Biochemist: What is the target, and how does the starting design sit on it?

Structural biologist: It is a HicB family antitoxin from a Bacillota type II toxin-antitoxin system, possibly just one domain, and the binder is a nanobody.

Target: MNYEYEADEDGRYAGSIEEIEYIVADGANLEELRANLTHHLMDYVNDYMNEYQRYFNASNTKKHAPYVLRILFEDDAESVASMLHGDAQLE

Starting nanobody: QVQLVESGGGVVQAGGSLRLSCAASGSSSRIYATAWYRQAPGNVRRLVAAIKIRRGKTNYEDSVRGRFTISRDNAENTVSLQMNSLKPEDTAIYYCNVASKGYLTLFLGGSWGQGTQVTVSS

Predicted starting complex, target first:
């Protein structure tokens, strides 16, 4: 999975996951940004599975199911983080 | 704490248009995404449209694509939902919400405003 990011005016980074567009984070640096995106992704996966009928039957989150299921089988945050690849926004 | 104020709802005939506004105030947190939701009587709240602050990427529920447009006004720090070709099925309370961290949820949790009523008569 890929995430987009860019630096804010205050020197922090902001990013979002491209395949699951509703997951966003910030960080003081790119390593922190990636870690925060990972944490939010894992939280989203848990919510998805707890409310599966609602998420899977909604047109704008149904498409997330393959990614949710892929991440569900990972044992730890480091394994999930290894699946995220950064795409810098060109300016 | 971000305070969200929805406005622009009303009663309109089928085929008409409305423009909703979402103003965020009272917070120092950065906002990375804003979304509009709607809840019809007897139904669960559903995501209608979302816009990411960076690059302005948008996403729409299938039933509104081509009729509704979500946009951001950087000068006023507001997010709008332009609703055209309105149908009776669009009748609902419309809510906005933001992602300053984490993710936009569809259903439970988070803080919600009072919303703005949209009524489309046939």
């Amino acid at each position: 999975m890929n995430y987009e990011y860019e630096a804010d005016e205050d020197g922090r980074y902001a990013g979002s996951i491209e395949e699951i567009e509703y997951i966003v984070a910030d960080g003081a640096n790119l390593e922190e940004l990636r870690a925060n995106l990972t944490h939010h992704l894992m939280d989203y996966v848990n919510d998805y599975m707890n409310e599966y009928q609602r998420y899977f039957n909604a047109s704008n989150t149904k498409k997330h199911a393959p990614y949710v299921l892929r991440i569900l089988f990972e044992d730890d945050a480091e394994s999930v983080a290894s699946m995220l690849h950064g795409d810098a926004q060109l300016e | 704490q971000v305070q969200l104020v929805e406005s622009g709802g009303g009663v309109v005939q089928a085929g008409g248009s409305l423009r909703l506004s979402c103003a965020a105030s009272g917070s120092s947190s950065r906002i990375y995404a804003t979304a509009w939701y709607r809840q019809a009587p007897g139904n669960v709240r559903r995501l209608v449209a979302a816009i990411k602050i960076r690059r302005g990427k948008t996403n729409y529920e299938d039933s509104v694509r081509g009729r509704f447009t979500i946009s951001r006004d950087n000068a006023e720090n507001t997010v709008s939902l332009q609703m055209n070709s309105l149908k009776p099925e669009d009748t609902a309370i419309y809510y906005c919400n933001v992602a300053s961290k984490g993710y936009l949820t569809l259903f439970l949790g988070g803080s919600w405003g009072q919303g703005t009523q949209v009524t489309v008569s046939s």

Numbering runs sequentially along each chain, without an antibody scheme. All structures and outcomes here are computed, so experiments could tell a different story.

In the binder's CDR3, Gly102 and Leu104 pair backbones with target Val24 and Tyr22, while Tyr103 reaches a helix at target Asp43, Tyr44 and Asp47. In CDR1, Tyr32 lies across the target's strands and Arg30 forms salt bridges with target Asp8 and Asp10. CDR2 offers Lys52 and Lys57 to target Glu4.

Biochemist: What happens in the mutant combining p.Ala99Ile, p.Lys101Asn and p.Tyr103Ile in CDR3?

Structural biologist: It gives a predicted gain and becomes the running best. Lys101 only grazed the target, whereas Asn101 rests against target Ala25 and hydrogen-bonds to Asp26 and His40. Ile103 gives up the tyrosine's hydrogen bond to target Asp47 but nestles against His40, Asp43 and Tyr44. Ile99 makes no lasting contact. The closer fit around target His40 may help, though no substitution can be credited alone.

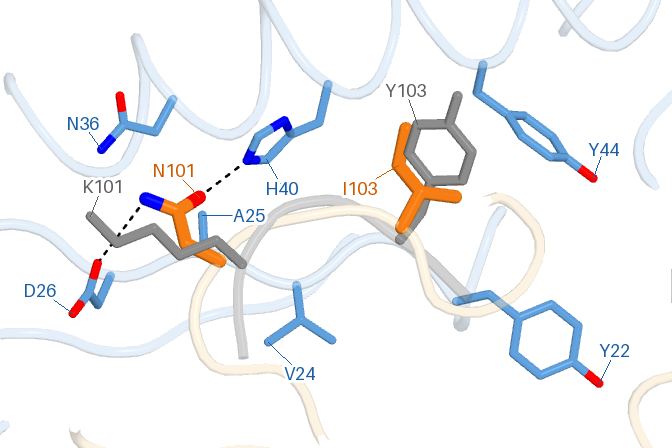
Substitutions p.Tyr103Ile and p.Lys101Asn near target Asp26, His40 and Tyr44, with old side chains gray, new ones orange and target residues blue. Here and below, any dashes link polar atoms that lie close in one sampled model; the description keeps to bonds found in a majority of the models.

Biochemist: With those carried forward, how does p.Ile103Met fare?

Structural biologist: The predicted loss is large, and the binder can no longer be placed reliably. Isoleucine and tyrosine both sat against the target helix, so perhaps this site prefers their stiffer shapes to flexible methionine.

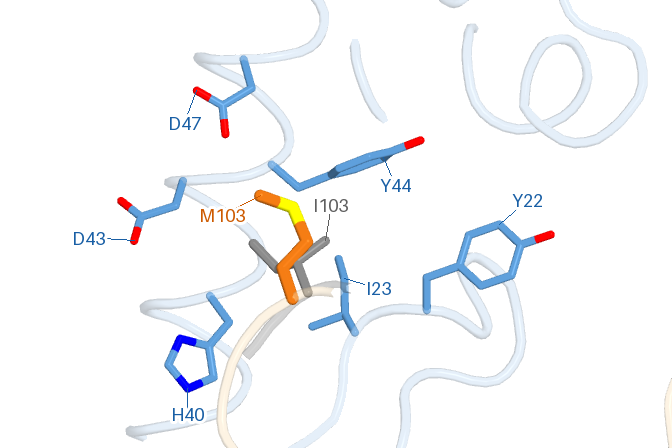
Substitution p.Ile103Met with target His40, Asp43 and Tyr44.

Biochemist: And p.Asn101Arg?

Structural biologist: That brings a large predicted loss, with no dependable binding mode. Arginine may not fit where asparagine bonded to target Asp26 and His40. The starting design accommodated lysine here, so positive charge alone is an unlikely explanation.

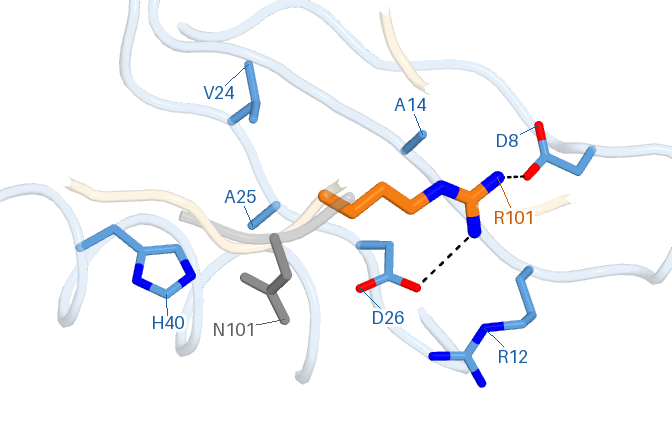
Substitution p.Asn101Arg with target Ala25, Asp26 and His40.

Biochemist: What about the neighbor, with p.Gly102Leu?

Structural biologist: A large loss is predicted, and the arrangement becomes uncertain. The glycine's backbone hydrogen-bonded to target Val24 and His40, an approach that probably leaves no room for leucine.

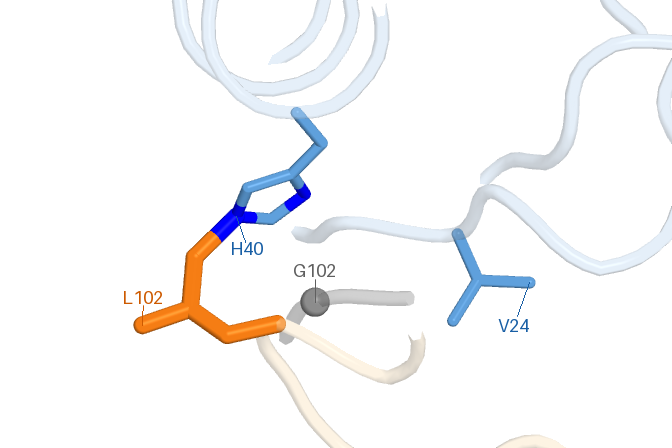
Substitution p.Gly102Leu with target Val24 and His40.

Biochemist: What does p.Ile103Glu do?

Structural biologist: It causes a large predicted loss, leaving no trustworthy model of the complex. Glutamate would replace a nonpolar contact with a negative charge near target Asp43 and Asp47, which probably repel it.

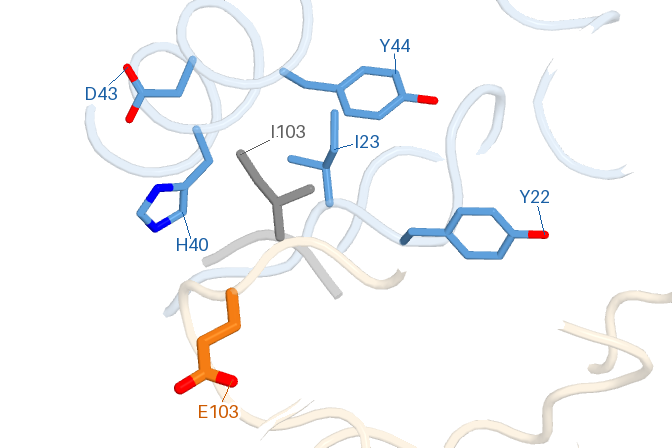
Substitution p.Ile103Glu with target His40, Asp43 and Tyr44.

Biochemist: How about p.Ser100Thr?

Structural biologist: This is a predicted loss, and the binder's placement is unresolved. Ser100 only brushed target Val24, Ala25 and Asp26, so its contacts explain little. Threonine's branch near the backbone might disturb the shape of CDR3.

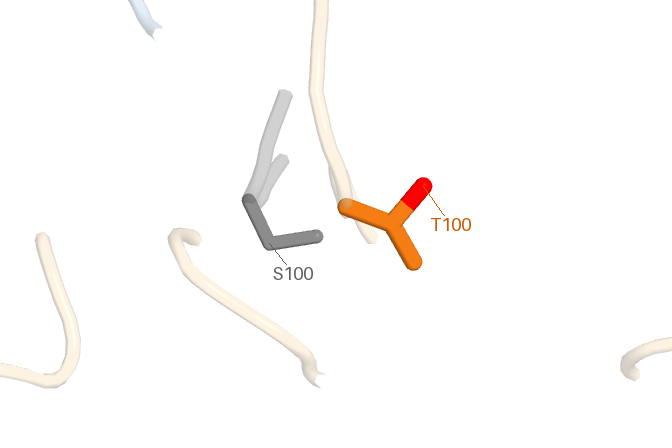
Substitution p.Ser100Thr, with no target residue near enough to draw.

Biochemist: Suppose p.Asn101Ser, p.Thr105Met and p.Leu108Trp come together.

Structural biologist: The prediction is essentially unchanged, so the running best stays. Ser101 keeps the contacts with target Ala25 and His40 but drops the bond to Asp26. Met105 adds target Thr61 to the existing Tyr22 contact, and Trp108, like leucine, finds no steady partner. A small polar residue seems acceptable at 101, though offsetting effects could be hidden.

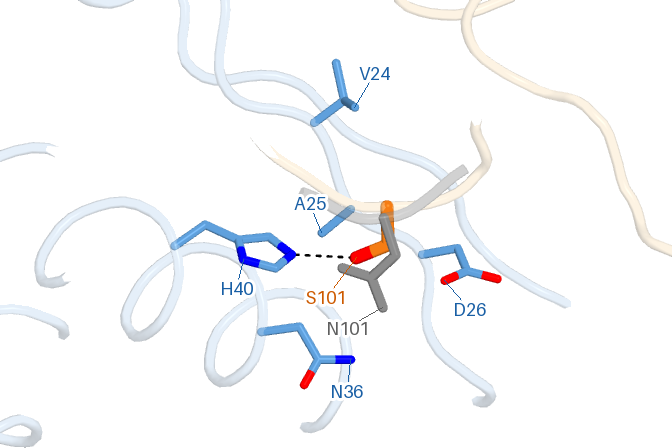
Substitution p.Asn101Ser with target Ala25, Asp26 and His40.

Biochemist: In CDR1, what comes of p.Arg30Asn?

Structural biologist: There is no appreciable predicted change, and it is not kept. Asparagine merely skims target Asp8, losing arginine's salt bridges to Asp8 and Asp10, but also its closeness to the like-charged target Arg12. Those effects may cancel, or exposed salt bridges may be worth little here.

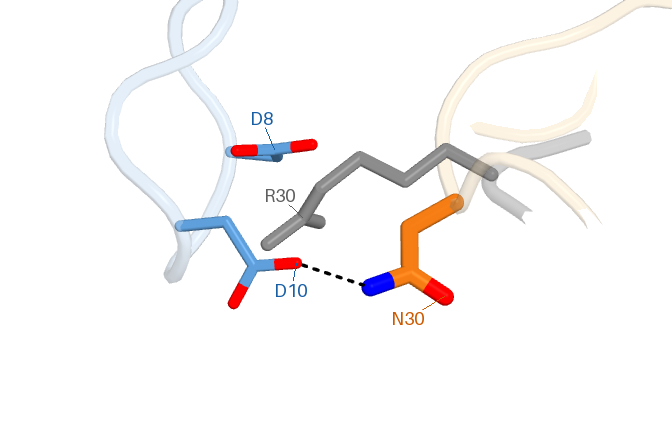
Substitution p.Arg30Asn with target Asp8 and Asp10, the old binder overlaid on the new pose.

Biochemist: And p.Ala33Met?

Structural biologist: A large predicted gain makes this the running best. Alanine had no stable contact, while methionine reaches target Val24, plausibly covering nonpolar surface beside the paired backbones. Binder Tyr32 also picks up target Glu6, and binder Ser100 a hydrogen bond to target Asp26.

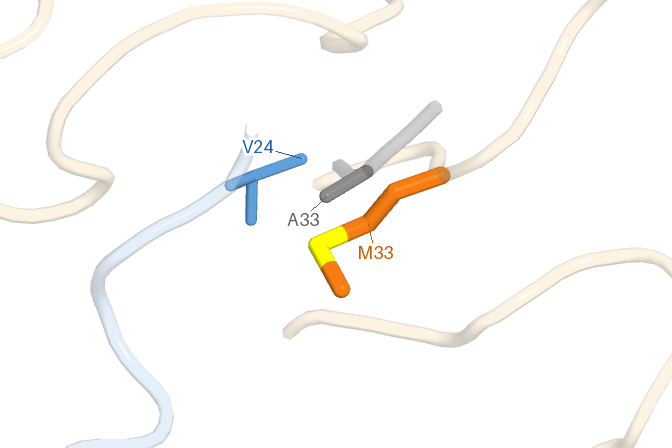
Substitution p.Ala33Met with target Val24.

Biochemist: On that background, what about p.Thr34Val, p.Asn101Arg and p.Ile103Tyr?

Structural biologist: Together they produce a large predicted loss, with no credible docked position. Thr34 had no regular contact, but Asn101 and Ile103 both met target His40. Arg101 is the likeliest cause, given its earlier loss alone, though the others may contribute.

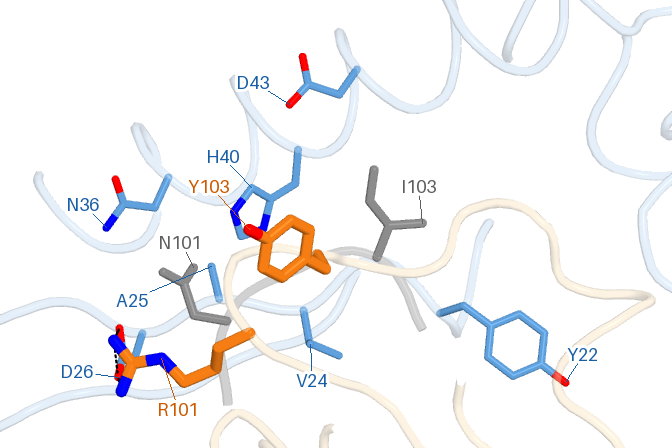
Substitutions p.Asn101Arg and p.Ile103Tyr with target Ala25, His40 and Asp43.

Biochemist: How does a mutant with p.Arg30Lys, p.Tyr32Gln and p.Asn59Arg compare?

Structural biologist: It shows a predicted loss. Tyr32 spread over target Glu6, Ala14, Gly15 and Val24 and hydrogen-bonded to Ser16. Glutamine retains only Val24, adding a bond to the backbone of target Ala25. Lys30 bridges to target Asp8 instead of Asp10. Arg59 trades a hydrogen bond to target Glu21 for a salt bridge, but approaches the target's positive Lys63. Losing the ring's broad coverage may matter, though it is not isolated.

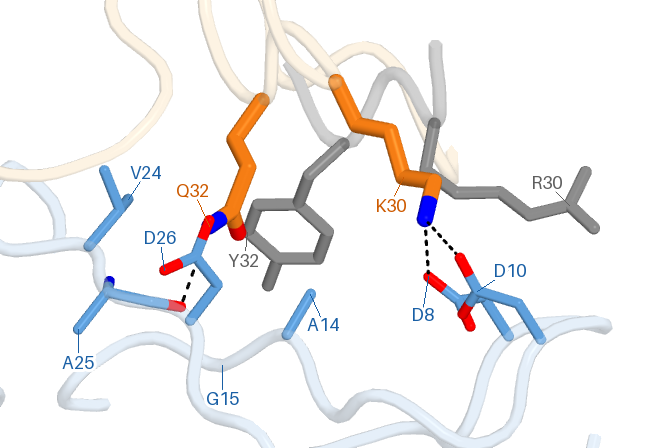
Substitutions p.Tyr32Gln and p.Arg30Lys with target Asp8, Asp10, Ala14 and Val24.

Biochemist: What is the effect of p.Ala50Trp in CDR2?

Structural biologist: The result is a predicted loss. Tryptophan leans on target Glu21, which alanine did not reach, but binder Asn59 loses its bond to that glutamate, and binder Asp62 its bonds to the target backbone at Ser59 and Asn60. The ring may displace more than it adds in this background.

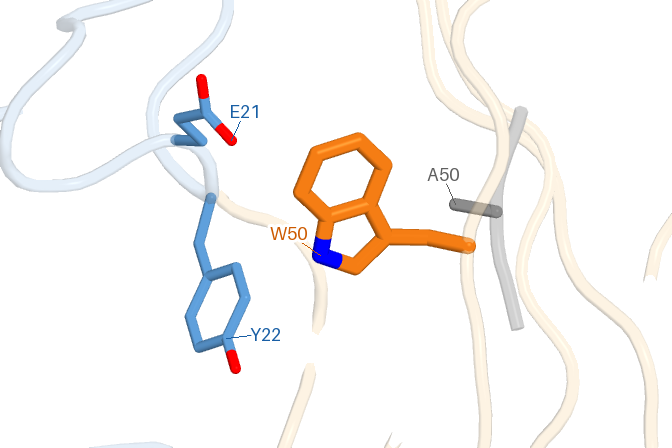
Substitution p.Ala50Trp with target Glu21 and Tyr22.

Biochemist: And p.Leu106Met, back in CDR3?

Structural biologist: Here the prediction is a large loss. Leucine lay against target Asp47, whereas methionine meets target Ala58. Far away, binder Tyr32 loses target Glu6 and Ser16, suggesting that the whole binder shifts.

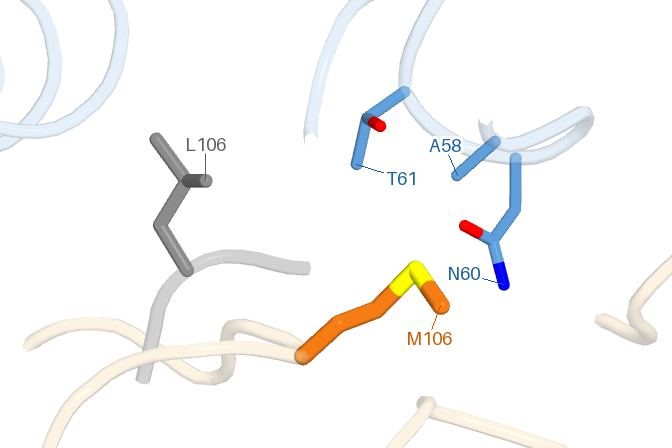
Substitution p.Leu106Met with target Ala58, Asn60 and Thr61, the old binder overlaid on the new pose.

Biochemist: What about p.Asn59Lys?

Structural biologist: It leads to a large predicted loss and an undetermined binding mode. Asn59 hydrogen-bonded to target Glu21, which might seem to welcome lysine. A long positive side chain may instead be poorly placed near target Lys63, as Arg59 hinted.

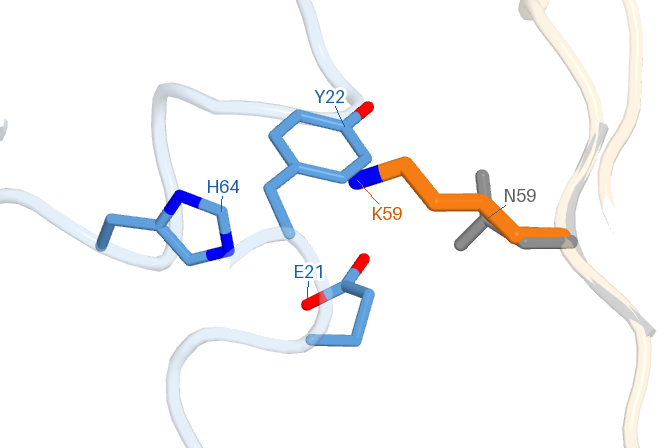
Substitution p.Asn59Lys with target Glu21, Tyr22 and His64, the mutant overlaid on the earlier design's pose.

Biochemist: What if p.Thr34Val, p.Ala50Trp and p.Leu106Met are combined?

Structural biologist: They yield a predicted gain, and all three enter the running best, although the latter two each lost ground alone. Met106 now stays against target Asp47. Trp50 again meets target Glu21 and binder Asn59 again lets go of it, but binder Lys52 and Lys57 form salt bridges to it. Val34 has no steady target contact and might act by supporting the loops. The substitutions seem interdependent, and the contacts do not show how.

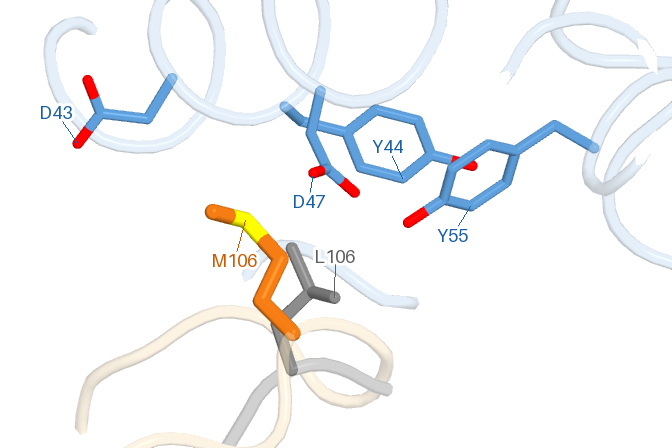
Substitution p.Leu106Met with target Asp43, Tyr44, Asp47 and Tyr55.

Biochemist: From there, how do p.Trp50Phe, p.Ile99Leu and p.Ser100Thr fare?

Structural biologist: The mutant suffers a large predicted loss. Phe50 and Leu99 preserve their predecessors' contacts with target Glu21 and Val24, respectively. Thr100, however, loses the backbone pairing that serine now has with target Asp26, and binder Tyr32 loses target Glu6 and Ser16. Threonine's earlier loss makes it a suspect, without clearing the others.

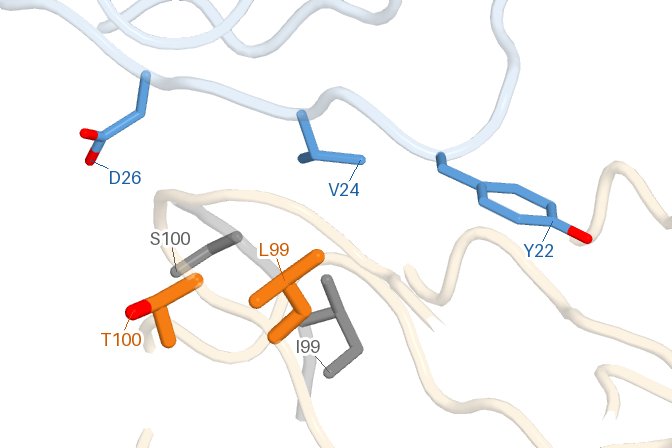
Substitutions p.Ser100Thr and p.Ile99Leu with target Tyr22, Val24 and Asp26.

Biochemist: And p.Ser100Asn?

Structural biologist: That is a predicted gain, and it is carried forward. Asparagine keeps serine's backbone pairing with target Asp26 and adds no contact, so the contacts leave the gain unexplained. Both lack threonine's branch beside the backbone, which may suit this loop.

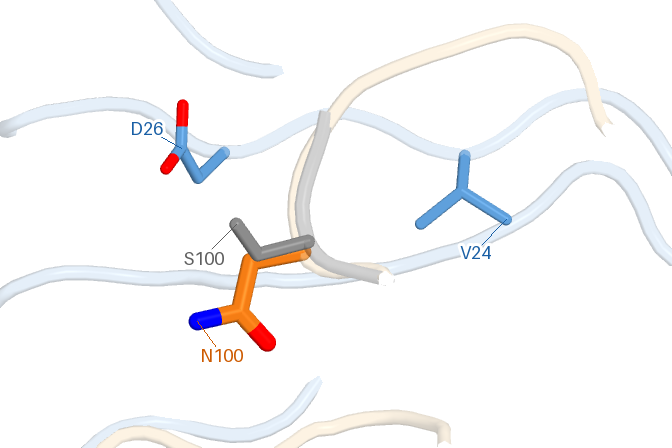
Substitution p.Ser100Asn with target Val24 and Asp26.

Biochemist: What happens with p.Arg54Tyr, p.Asn59Arg and p.Thr105Met?

Structural biologist: A large loss is predicted. Binder Arg54 had a salt bridge to target Glu6 and a bond to the Ala7 backbone, while tyrosine just rests on target Asp8. Arg59 exchanges a hydrogen bond with target Asn60 for contact with Glu21. Met105 still touches target Tyr22 and Tyr55 and adds Thr61, but loses threonine's hydrogen bond to Tyr55. Any of these lost polar links could contribute.

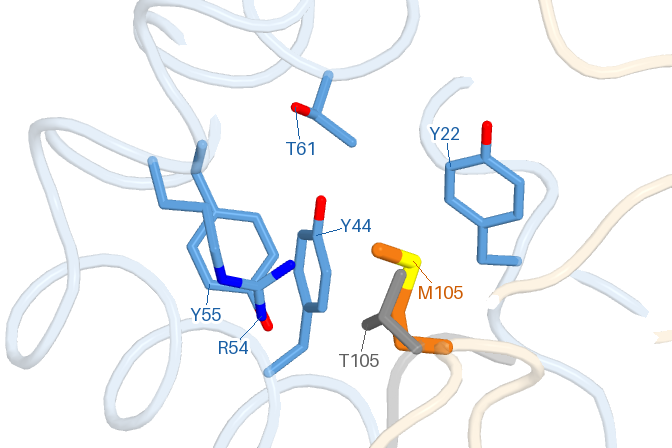
Substitution p.Thr105Met with target Tyr22, Tyr55 and Thr61.

Biochemist: Which design is best overall?

Structural biologist: The one carrying p.Ala33Met, p.Thr34Val, p.Ala50Trp, p.Ala99Ile, p.Ser100Asn, p.Lys101Asn, p.Tyr103Ile and p.Leu106Met. It shows a large predicted gain over the start, with a confidently modelled interface.

Final nanobody: QVQLVESGGGVVQAGGSLRLSCAASGSSSRIYMVAWYRQAPGNVRRLVAWIKIRRGKTNYEDSVRGRFTISRDNAENTVSLQMNSLKPEDTAIYYCNVINNGILTMFLGGSWGQGTQVTVSS

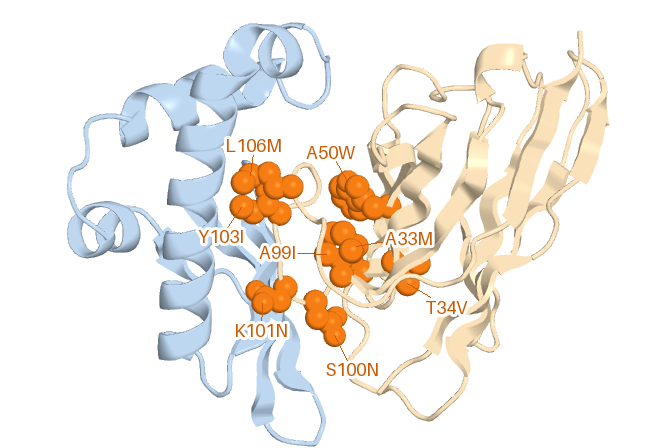
The whole final complex, with the target pale blue, the binder pale orange and side chains that differ from the start as orange spheres.

Biochemist: So what does this target want from a binder?

Structural biologist: The predictions favor a CDR3 whose backbone pairs at 100, 102 and 104 with target Asp26, Val24 and Tyr22. That goes with asparagine at 100, a small polar residue at 101 for target His40, glycine at 102 and isoleucine at 103 against the helix. They also favor methionine at 33 over target Val24 and keeping the ring of Tyr32 across the strands. Positive CDR2 residues at 52, 54, 55 and 57 complement target Glu4, Glu6 and Glu21, while the charge at binder position 30 seems dispensable.

They disfavor threonine at 100, arginine at 101, bulk at 102, methionine or glutamate at 103, and long positive side chains at 59. Trp50 and Met106 are favored only as a set with Val34, so a substitution's predicted worth depends on the rest of the binder.